Target, an ANTAR domain-containing protein from Nitrospirota (possibly a single domain of it): MSNRPKDGQAEQDRMAANLRRGIELTELALALRLAVLRQRKPECTMKDVMHEIRLAKEQAWRPSRS

Starting antibody Fv: VH: QVQLVQSGAEVKKPGSSVKVSCKASGGTFGQDAISWVRQAPGQGLEWMGWIVPLVNRKNYAQKFQGRVIITADESSNTAYMELNSLKSEDTAVYYCAKRSITVNLGEITLEFDPFPIWGQGTMVTVSS VL: DIVLTQTPLSLPVSLGDQASISCRSSQSLLDSNGNNRLHWYLQKPGQSPKLLIYKASNRDSGVPDRFSGSGSGTDFTLKISRVEAEDLGVYFCSQSYQPLHSTFGAGTKLELK

Predicted complex (target, then binder):
């Protein structure tokens, strides 16, 4: 009688916590990159970080050609 | 080669506070995370919290929320952990540990150096 | 938080014995890149923990071949093929699946019979 079915609320709570952790890490990554850019160009904003991300994603979609 | 050098051992009375320092030597914090971990005599390791000094982002373990204050001074390459309202149960060796962080822009993820650099530990004894 | 359960908590051995230490995680430590974010440390009395094995199976520089790590997902094992006196101490597993929120097993004390 102690073998209870898996609690759907507990699983949803775990999934929500994992999502929150992922968002926090993404925000930390963006904040870190902005801080590094500002070491050389203090006027940099998040727009500059997002531009770098777009360029990095574009390069990842283009296979190297020798 | 960065080394972490911690402040010396302390003997404290219940109800008081302790502030342990952790200085990076041979380099700077750079893009690092500094964690604080303690170990009571004969017990395992207990994570207390972390700080990323470059962006002043910090987080505390729930057990220590309200009693711990973690700070950093980039100009002196020193991190601090202050624990307030000390009890005998807080008698432990307190360690700082450092990991480098790399940002992967393509995936917008963080990569952590798997090798924390540990300070030598600071014994804090709480007794009447 | 991710819970790491080590067994045994105490492991008495004779020098030259094989030793095996288990670490079980409350959730998978396998990341999207295929890395198991589980690490093994040895702590000797009065010293800070020292890394032995990272990402489940990779020996840190200078760690003897007699140490090996294995496992994936939730179940991990550290083996010592022939225990030497310098191997005595407390072994901890640790996870970095949750960055900056590392947790640790309770430790396994490797000691002489």
């Amino acid at each position: 009688m102690s073998n209870r079915p898996k609690d759907g609320q507990a699983e949803q709570d775990r999934m929500a916590a994992n999502l929150r952790r992922g968002i926090e890490l993404t925000e930390l990554a963006l904040a870190l990159r902005l801080a590094v850019l500002r070491q050389r160009k203090p006027e940099c904003t998040m727009k500059d970080v997002m531009h770098e991300i777009r360029l990095a994603k574009e390069q990842a979609w283009r296979p190297s050609r020798s | 080669q960065v080394q972490l050098v911690q402040s010396g051992a302390e003997v404290k009375k219940p109800g008081s506070s302790v502030k342990v320092s952790c200085k990076a030597s041979g380099g700077t914090f750079g893009q690092d995370a500094i964690s604080w971990v303690r170990q009571a005599p004969g017990q395992g390791l207990e994570w207390m919290g972390w700080i990323v000094p470059l962006v002043n982002r910090k987080n505390y373990a729930q057990k220590f929320q309200g009693r711990v204050i973690i700070t950093a001074d980039e100009s002196s390459n020193t991190a601090y952990m202050e624990l307030n309202s000390l009890k005998s149960e807080d008698t432990a060796v307190y360690y700082c540990a450092k990991r480098s962080i790399t940002v992967n822009l393509g995936e917008i993820t963080l990569e952590f150096d798997p090798f924390p650099i540990w300070g030598q530990g600071t014994m804090v004894t709480v007794s009447s | 938080d991710i819970v790491l359960t080590q067994t045994p908590l105490s492991l008495p051995v004779s020098l030259g014995d094989q030793a095996s230490i288990s670490c079980r995680s409350s959730q998978s430590l396998l990341d999207s890149n295929g890395n198991n974010r589980l690490h093994w440390y040895l702590q000797k009395p009065g010293q800070s923990p020292k890394l032995l094995i990272y990402k489940a199976s990779n020996r840190d520089s200078g760690v003897p071949d007699r140490f090996s790590g294995s496992g994936s997902g939730t179940d991990f094992t550290l083996k010592i093929s022939r225990v030497e006196a310098e191997d005595l101490g407390v072994y901890f597993c640790s996870q970095s699946y949750q960055p900056l929120h590392s947790t640790f097993g309770a430790g396994t004390k490797l000691e002489l019979k």

The site is helical and largely hydrophobic, running from Leu25 to Ala35 and taking in Glu52 and Ile53. CDR-H2 lies against Leu28, Ala31, Leu32 and Ala35, CDR-H3 spans from Leu28 and Leu32 across to Ile53, and CDR-L3 meets Leu25. Binder residues carry H: (heavy) or L: (light), target residues have no prefix, and numbering is sequential along each chain. All structures and changes in binding are predicted, not measured. Each variant is built on the best design so far, called the parent, and its swaps are kept only where stated.

## Variant 1

The binder carrying H:arginine 57 to histidine and H:leucine 105 to isoleucine is predicted to match the parent in binding. H:His57 still rests on Leu28, and H:Ile105 keeps Arg33, Glu52 and Ile53, suggesting that this patch accepts either branching pattern.

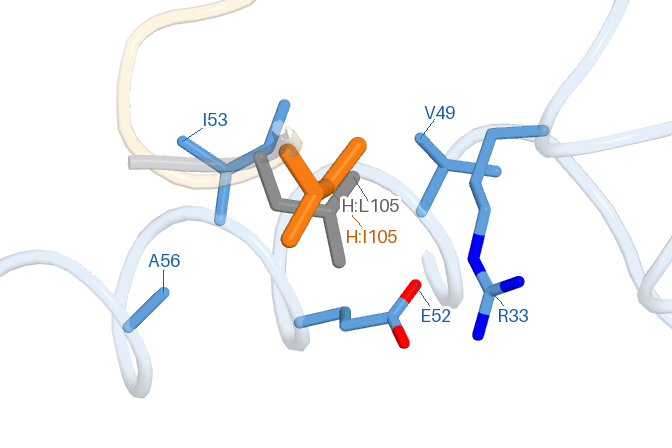
H:leucine 105 to isoleucine, with the old side chain gray, the new one orange, and target residues including Arg33, Glu52 and Ile53 blue. In every panel, a dashed line is a polar contact in that particular model; the text counts only contacts that most of the models share.

## Variant 2

H:valine 103 to leucine, H:isoleucine 108 to leucine and H:threonine 109 to methionine give a binder expected to be on par with the parent. H:Leu103 trades Leu32 for Arg33, H:Leu108 adds Ala29, and H:Met109 makes no lasting contact. H:Gln31 leaves Leu32, so gains and losses may cancel.

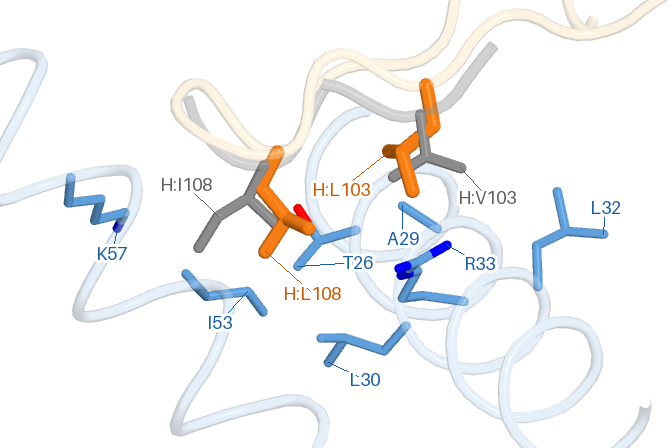
H:isoleucine 108 to leucine and H:valine 103 to leucine, with Ala29, Leu32, Arg33 and Ile53.

## Variant 3

The predicted affinity conferred by H:valine 52 to proline and H:leucine 105 to proline trails that of the parent. H:Pro52 only grazes Leu28, while H:Pro105 loses Arg33 and merely brushes Glu52, Ile53 and Ala56. Proline's short reach and constrained backbone may outweigh new packing by H:Trp50 and H:Leu54.

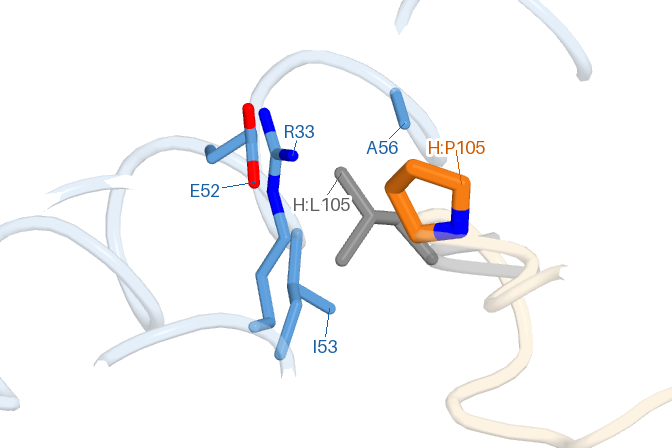
H:leucine 105 to proline, with Arg33, Glu52 and Ile53.

## Variant 4

The computed outcome of H:leucine 54 to proline, H:leucine 105 to phenylalanine and L:proline 99 to leucine is a loss of binding. H:Pro54 gives up Ala35, H:Phe105 gives up Ile53, and H:Gln31 and H:Arg57 lose their packing. L:Leu99 adds Leu28 and L:Tyr97 hydrogen-bonds to Asn18 and Arg21, apparently without compensating.

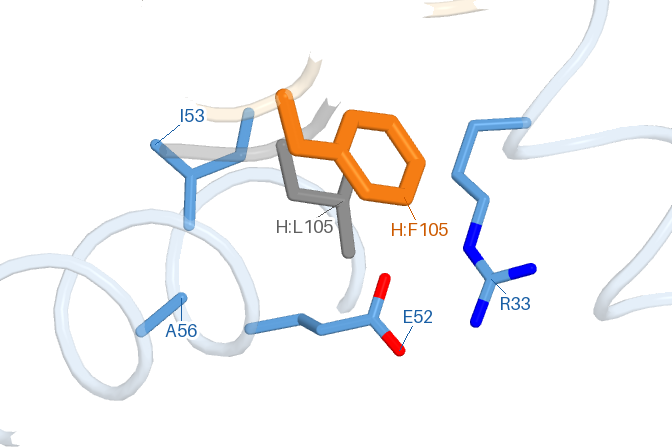
H:leucine 105 to phenylalanine, with Arg33, Glu52 and Ile53.

## Variant 5

The binder carrying H:leucine 105 to asparagine, H:isoleucine 108 to phenylalanine and H:leucine 110 to phenylalanine underperforms the parent in predicted binding. Polar H:Asn105 disengages and H:Phe108 loses Thr26. Although H:Phe110 adds Leu25, other packing on Ala29 and Leu32 thins, perhaps because the rings displace neighbouring residues.

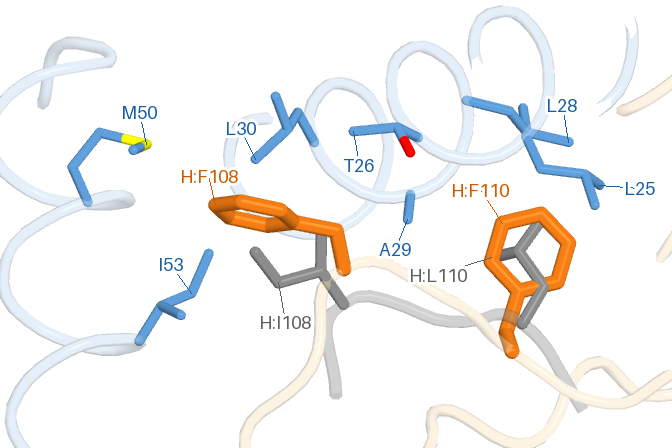
H:isoleucine 108 and H:leucine 110, each to phenylalanine, with Leu25, Leu28, Leu30 and Ile53.

## Variant 6

H:leucine 105 to valine and L:proline 99 to phenylalanine yield a binder modelled as level with the parent. H:Val105 retains Arg33, Glu52 and Ile53, so a smaller branched side chain seems sufficient. L:Phe99 meets Leu25 as proline does, finding no new partner.

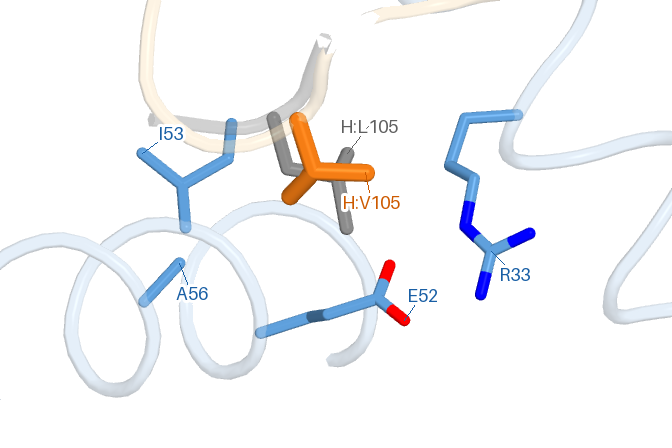
H:leucine 105 to valine, with Arg33, Glu52 and Ile53.

## Variant 7

The computed affinity conferred by H:isoleucine 101 to leucine, H:isoleucine 108 to phenylalanine and L:proline 99 to alanine about equals the parent's. H:Leu101 stays on Leu32 and L:Ala99 on Leu25. Here H:Phe108 keeps Thr26, Leu30 and Ile53, so this ring alone is unlikely to explain variant 5.

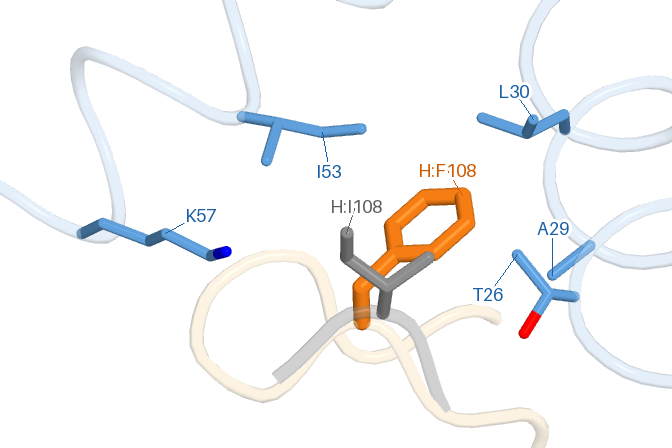
H:isoleucine 108 to phenylalanine, with Thr26, Leu30 and Ile53.

## Variant 8

The predicted outcome of H:arginine 57 to asparagine and H:isoleucine 108 to tyrosine is weaker binding. H:Asn57 remains on Leu28. H:Tyr108 gains Met50, Lys57 and a backbone hydrogen bond to Thr26 but leaves Leu30, while H:Val103 lifts off Ala29 and Leu32. That central hydrophobic packing may matter more than the additions.

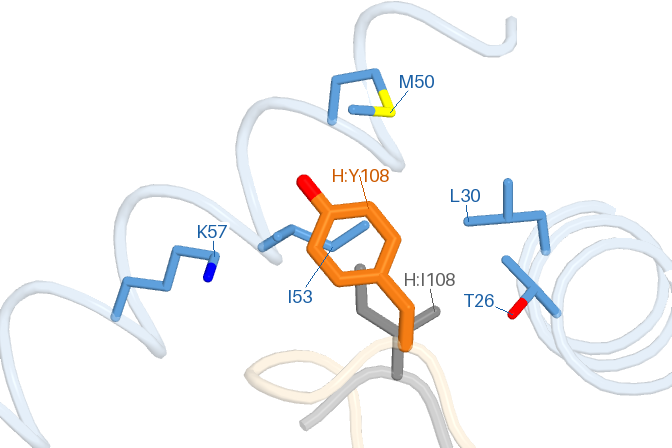
H:isoleucine 108 to tyrosine, with Thr26, Leu30, Met50 and Lys57.

## Variant 9

The binder carrying H:leucine 54 to isoleucine and L:leucine 100 to methionine matches the parent in modelled binding. H:Ile54 exchanges Leu32 for Gln39. Whereas L:Leu100 only skims Leu28, L:Met100 lies against Glu24 and Leu25, and H:Phe112 gains Leu28, plausibly offsetting the loss at Leu32.

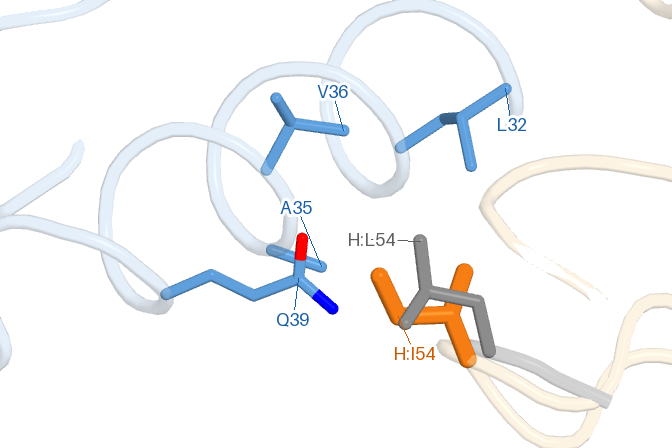
H:leucine 54 to isoleucine, with Leu32, Ala35 and Gln39.

## Variant 10

H:valine 55 to isoleucine and H:glutamate 111 to tyrosine give a binder expected to surpass the parent. The longer H:Ile55 adds Leu28 to Ala31 and Leu32. H:Leu54 gains Gln39, L:Leu100 gains Glu24 and H:Ile108 forms a backbone hydrogen bond to Thr26, though H:Val103 loses Ala29. Neither residue at H:111 holds a target contact, so any effect there is probably indirect. Both swaps are carried forward, their contributions unseparated.

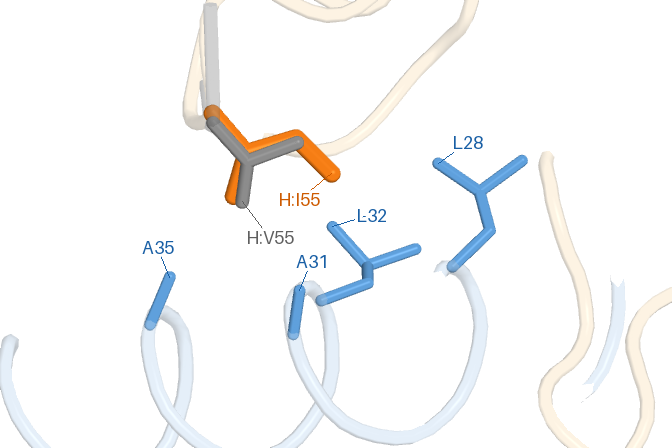
H:valine 55 to isoleucine, with Leu28, Ala31 and Leu32.

## Variant 11

The predicted affinity conferred by H:isoleucine 55 to valine, H:leucine 110 to arginine and L:leucine 100 to tyrosine falls far below the parent's. The binder cannot be placed reliably, so its new contacts are unknown. Since H:Val55 serves in earlier designs, likelier causes are a charge where H:Leu110 meets Leu25, Leu28 and Ala29, or a bulky ring where L:Leu100 meets Glu24 and Leu25.

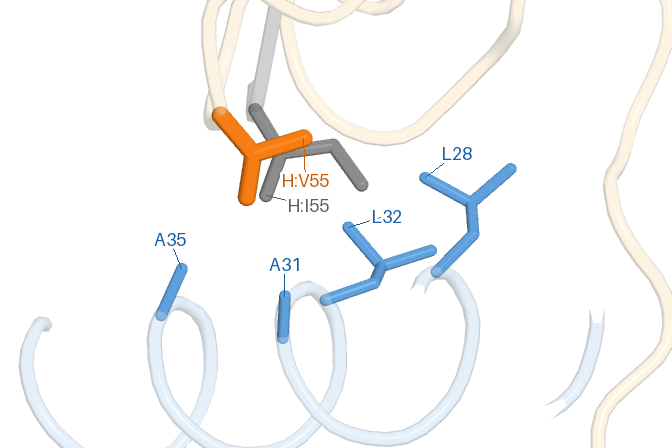
H:isoleucine 55 to valine, with Leu28, Ala31 and Leu32.

## Variant 12

The computed outcome of H:isoleucine 101 to valine and H:isoleucine 108 to valine is a gain in binding. H:Val101 keeps Leu32, and H:Val108 keeps Thr26, Leu30, Ile53 and the backbone hydrogen bond. H:Val103 regains Ala29, while H:Ile55 loses Leu28 and L:Leu100 loses Glu24. Smaller side chains may seat the loop better, but the contacts do not clearly explain the gain. Both swaps are kept.

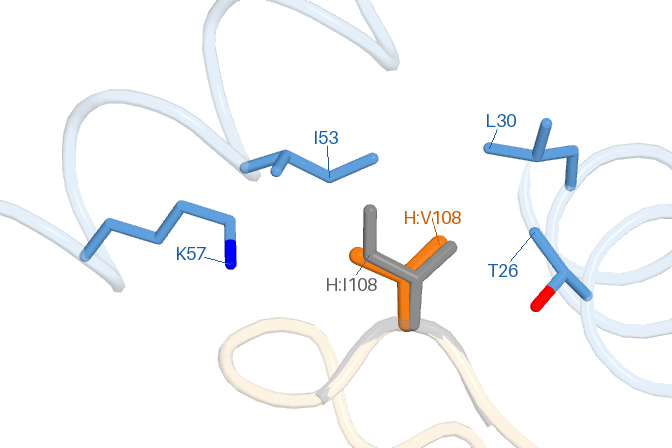
H:isoleucine 108 to valine, with Thr26, Leu30 and Ile53.

## Variant 13

The binder carrying H:isoleucine 55 to methionine, H:valine 108 to leucine and H:leucine 110 to isoleucine is predicted to bind about as well as the parent. H:Met55 holds Ala31 and Leu32. H:Leu108 keeps its hydrogen bond but packs only against Ile53, while H:Ile110 adds Leu25. A backbone hydrogen bond from L:Leu30 to Asn18 appears as one from H:Gly106 to Lys57 disappears, consistent with an even trade.

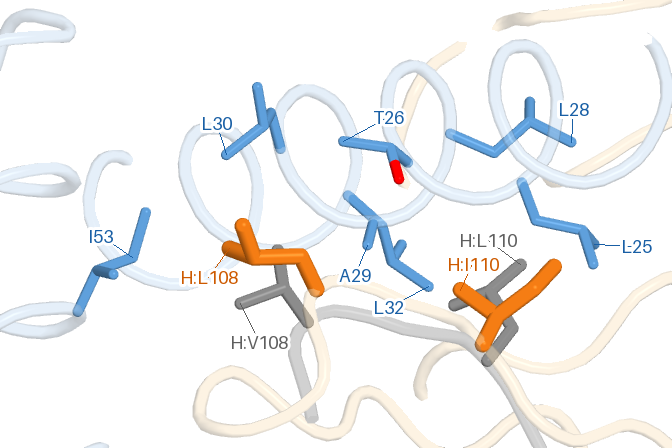
H:valine 108 to leucine and H:leucine 110 to isoleucine, with Leu25, Thr26, Leu28 and Ile53.

## Variant 14

H:valine 103 to glutamate and H:threonine 109 to asparagine produce a binder modelled as poorer than the parent. H:Glu103 forms a salt bridge with Arg33 but abandons Ala29 and Leu32, while H:Asn109 stays as marginal as threonine. The ion pair probably fails to repay the lost hydrophobic packing.

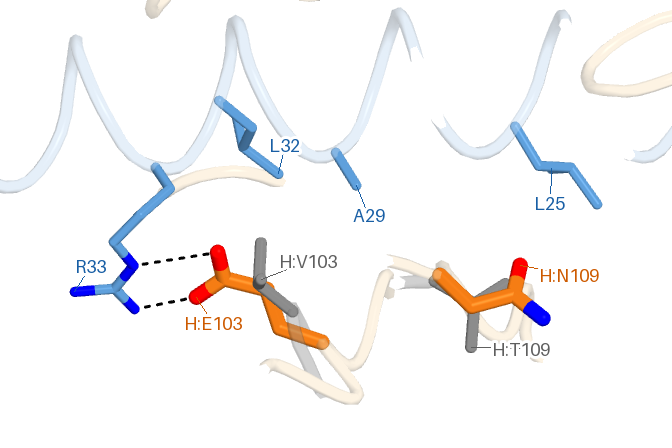
H:valine 103 to glutamate and H:threonine 109 to asparagine, with Leu25, Ala29, Leu32 and Arg33.

## Variant 15

The predicted affinity conferred by H:glutamine 31 to threonine, H:glycine 106 to tyrosine and L:glutamine 98 to aspartate exceeds the parent's. H:Tyr106 preserves the backbone hydrogen bond to Lys57 and adds packing against Lys57 and Ala60. L:Asp98, at a previously unengaged position, forms a salt bridge with Arg21. H:Thr31 keeps Leu32 but not Val36. The gain plausibly comes from extending the edges around an intact core, though no swap is isolated. All three are carried forward.

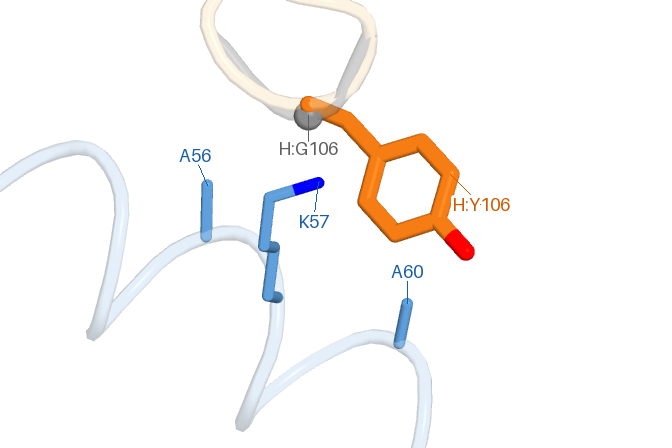
H:glycine 106 to tyrosine, with Ala56, Lys57 and Ala60.

## Variant 16

The modelled outcome of H:isoleucine 55 to lysine and H:leucine 110 to phenylalanine is a loss of binding. H:Lys55 loses Leu32, and H:Leu54 shifts from Ala35, Val36 and Gln39 to Ala31. H:Phe110 again adds Leu25. A charge on this nonpolar face, crowding by the ring, or both could be responsible.

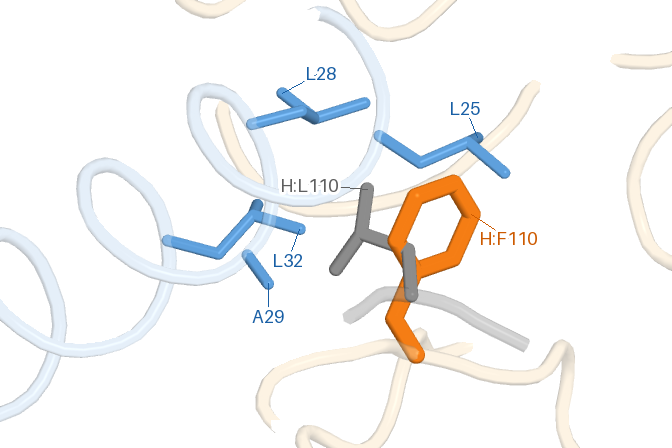
H:leucine 110 to phenylalanine, with Leu25, Leu28 and Ala29.

## Variant 17

The binder carrying H:arginine 57 to tyrosine, H:leucine 105 to tyrosine and L:tyrosine 97 to serine underperforms the parent in computed binding. H:Tyr57 hydrogen-bonds to Glu24 and H:Tyr105 to Arg33, but the latter loses Glu52 and H:Trp50 leaves Leu28. L:Ser97 remains peripheral. Hydrogen bonds compete with water and may not make up for the packing.

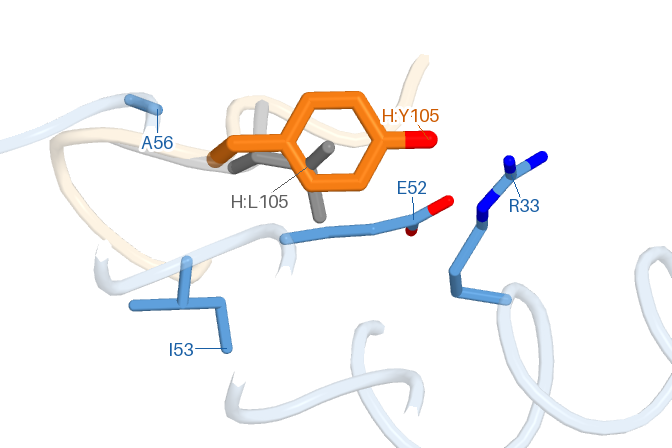
H:leucine 105 to tyrosine, with Arg33, Glu52 and Ile53.

## Variant 18

H:leucine 54 to tryptophan and H:threonine 109 to phenylalanine give a binder expected to be weaker than the parent. H:Trp54 keeps Gln39 but loses Leu32, Ala35 and Val36, suggesting that the indole is too large here. H:Phe109 settles on Gly22 and Leu25, and H:Leu110 gains a main-chain hydrogen bond with Leu25, seemingly too little in return.

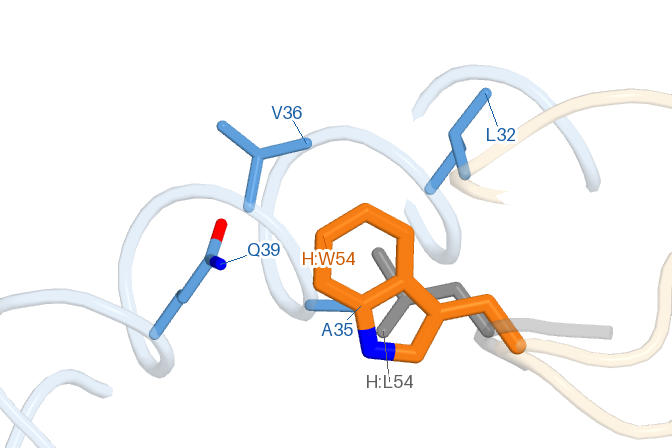
H:leucine 54 to tryptophan, with Leu32, Ala35, Val36 and Gln39.

## Best design and target preferences

Variant 15, which includes the swaps of variants 10 and 12, is the best overall. It has a confidently modelled interface and is predicted to bind far better than the starting Fv.

Its sequence: VH: QVQLVQSGAEVKKPGSSVKVSCKASGGTFGTDAISWVRQAPGQGLEWMGWIVPLINRKNYAQKFQGRVIITADESSNTAYMELNSLKSEDTAVYYCAKRSVTVNLYEVTLYFDPFPIWGQGTMVTVSS VL: DIVLTQTPLSLPVSLGDQASISCRSSQSLLDSNGNNRLHWYLQKPGQSPKLLIYKASNRDSGVPDRFSGSGSGTDFTLKISRVEAEDLGVYFCSQSYDPLHSTFGAGTKLELK

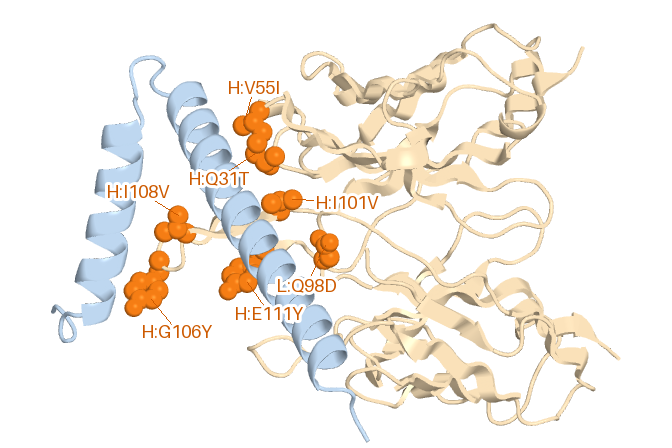
The final complex, with the target pale blue, the binder pale orange, and side chains that differ from the start as orange spheres.

The predictions favor an aliphatic core over the target's helices, although every preference is inferred from swaps made in combination. In CDR-H2, leucine or isoleucine suits H:54 near Ala35, and isoleucine or methionine suits H:55 on Ala31 and Leu32, while H:Trp50 and H:Arg57 cover Leu28. In CDR-H3, they favor valine at H:101 on Leu32 and at H:108 on Thr26, Leu30 and Ile53. Branched hydrophobic residues also suit H:103 on Ala29, H:105 on Arg33 and Glu52, and H:110 on Leu28 and Ala29. A new ring or charge fares best at the rim, as with H:Tyr106 against Lys57 and Ala60, and L:Asp98 opposite Arg21.

The predictions disfavor variants with charges at H:55, H:103 or H:110, prolines at H:52, H:54 or H:105, aromatic rings at H:54, H:105 or H:110, asparagine at H:105 or tyrosine at H:108. Above all, they weigh against gaining a polar contact at the cost of packing on Leu28, Ala29 and Leu32.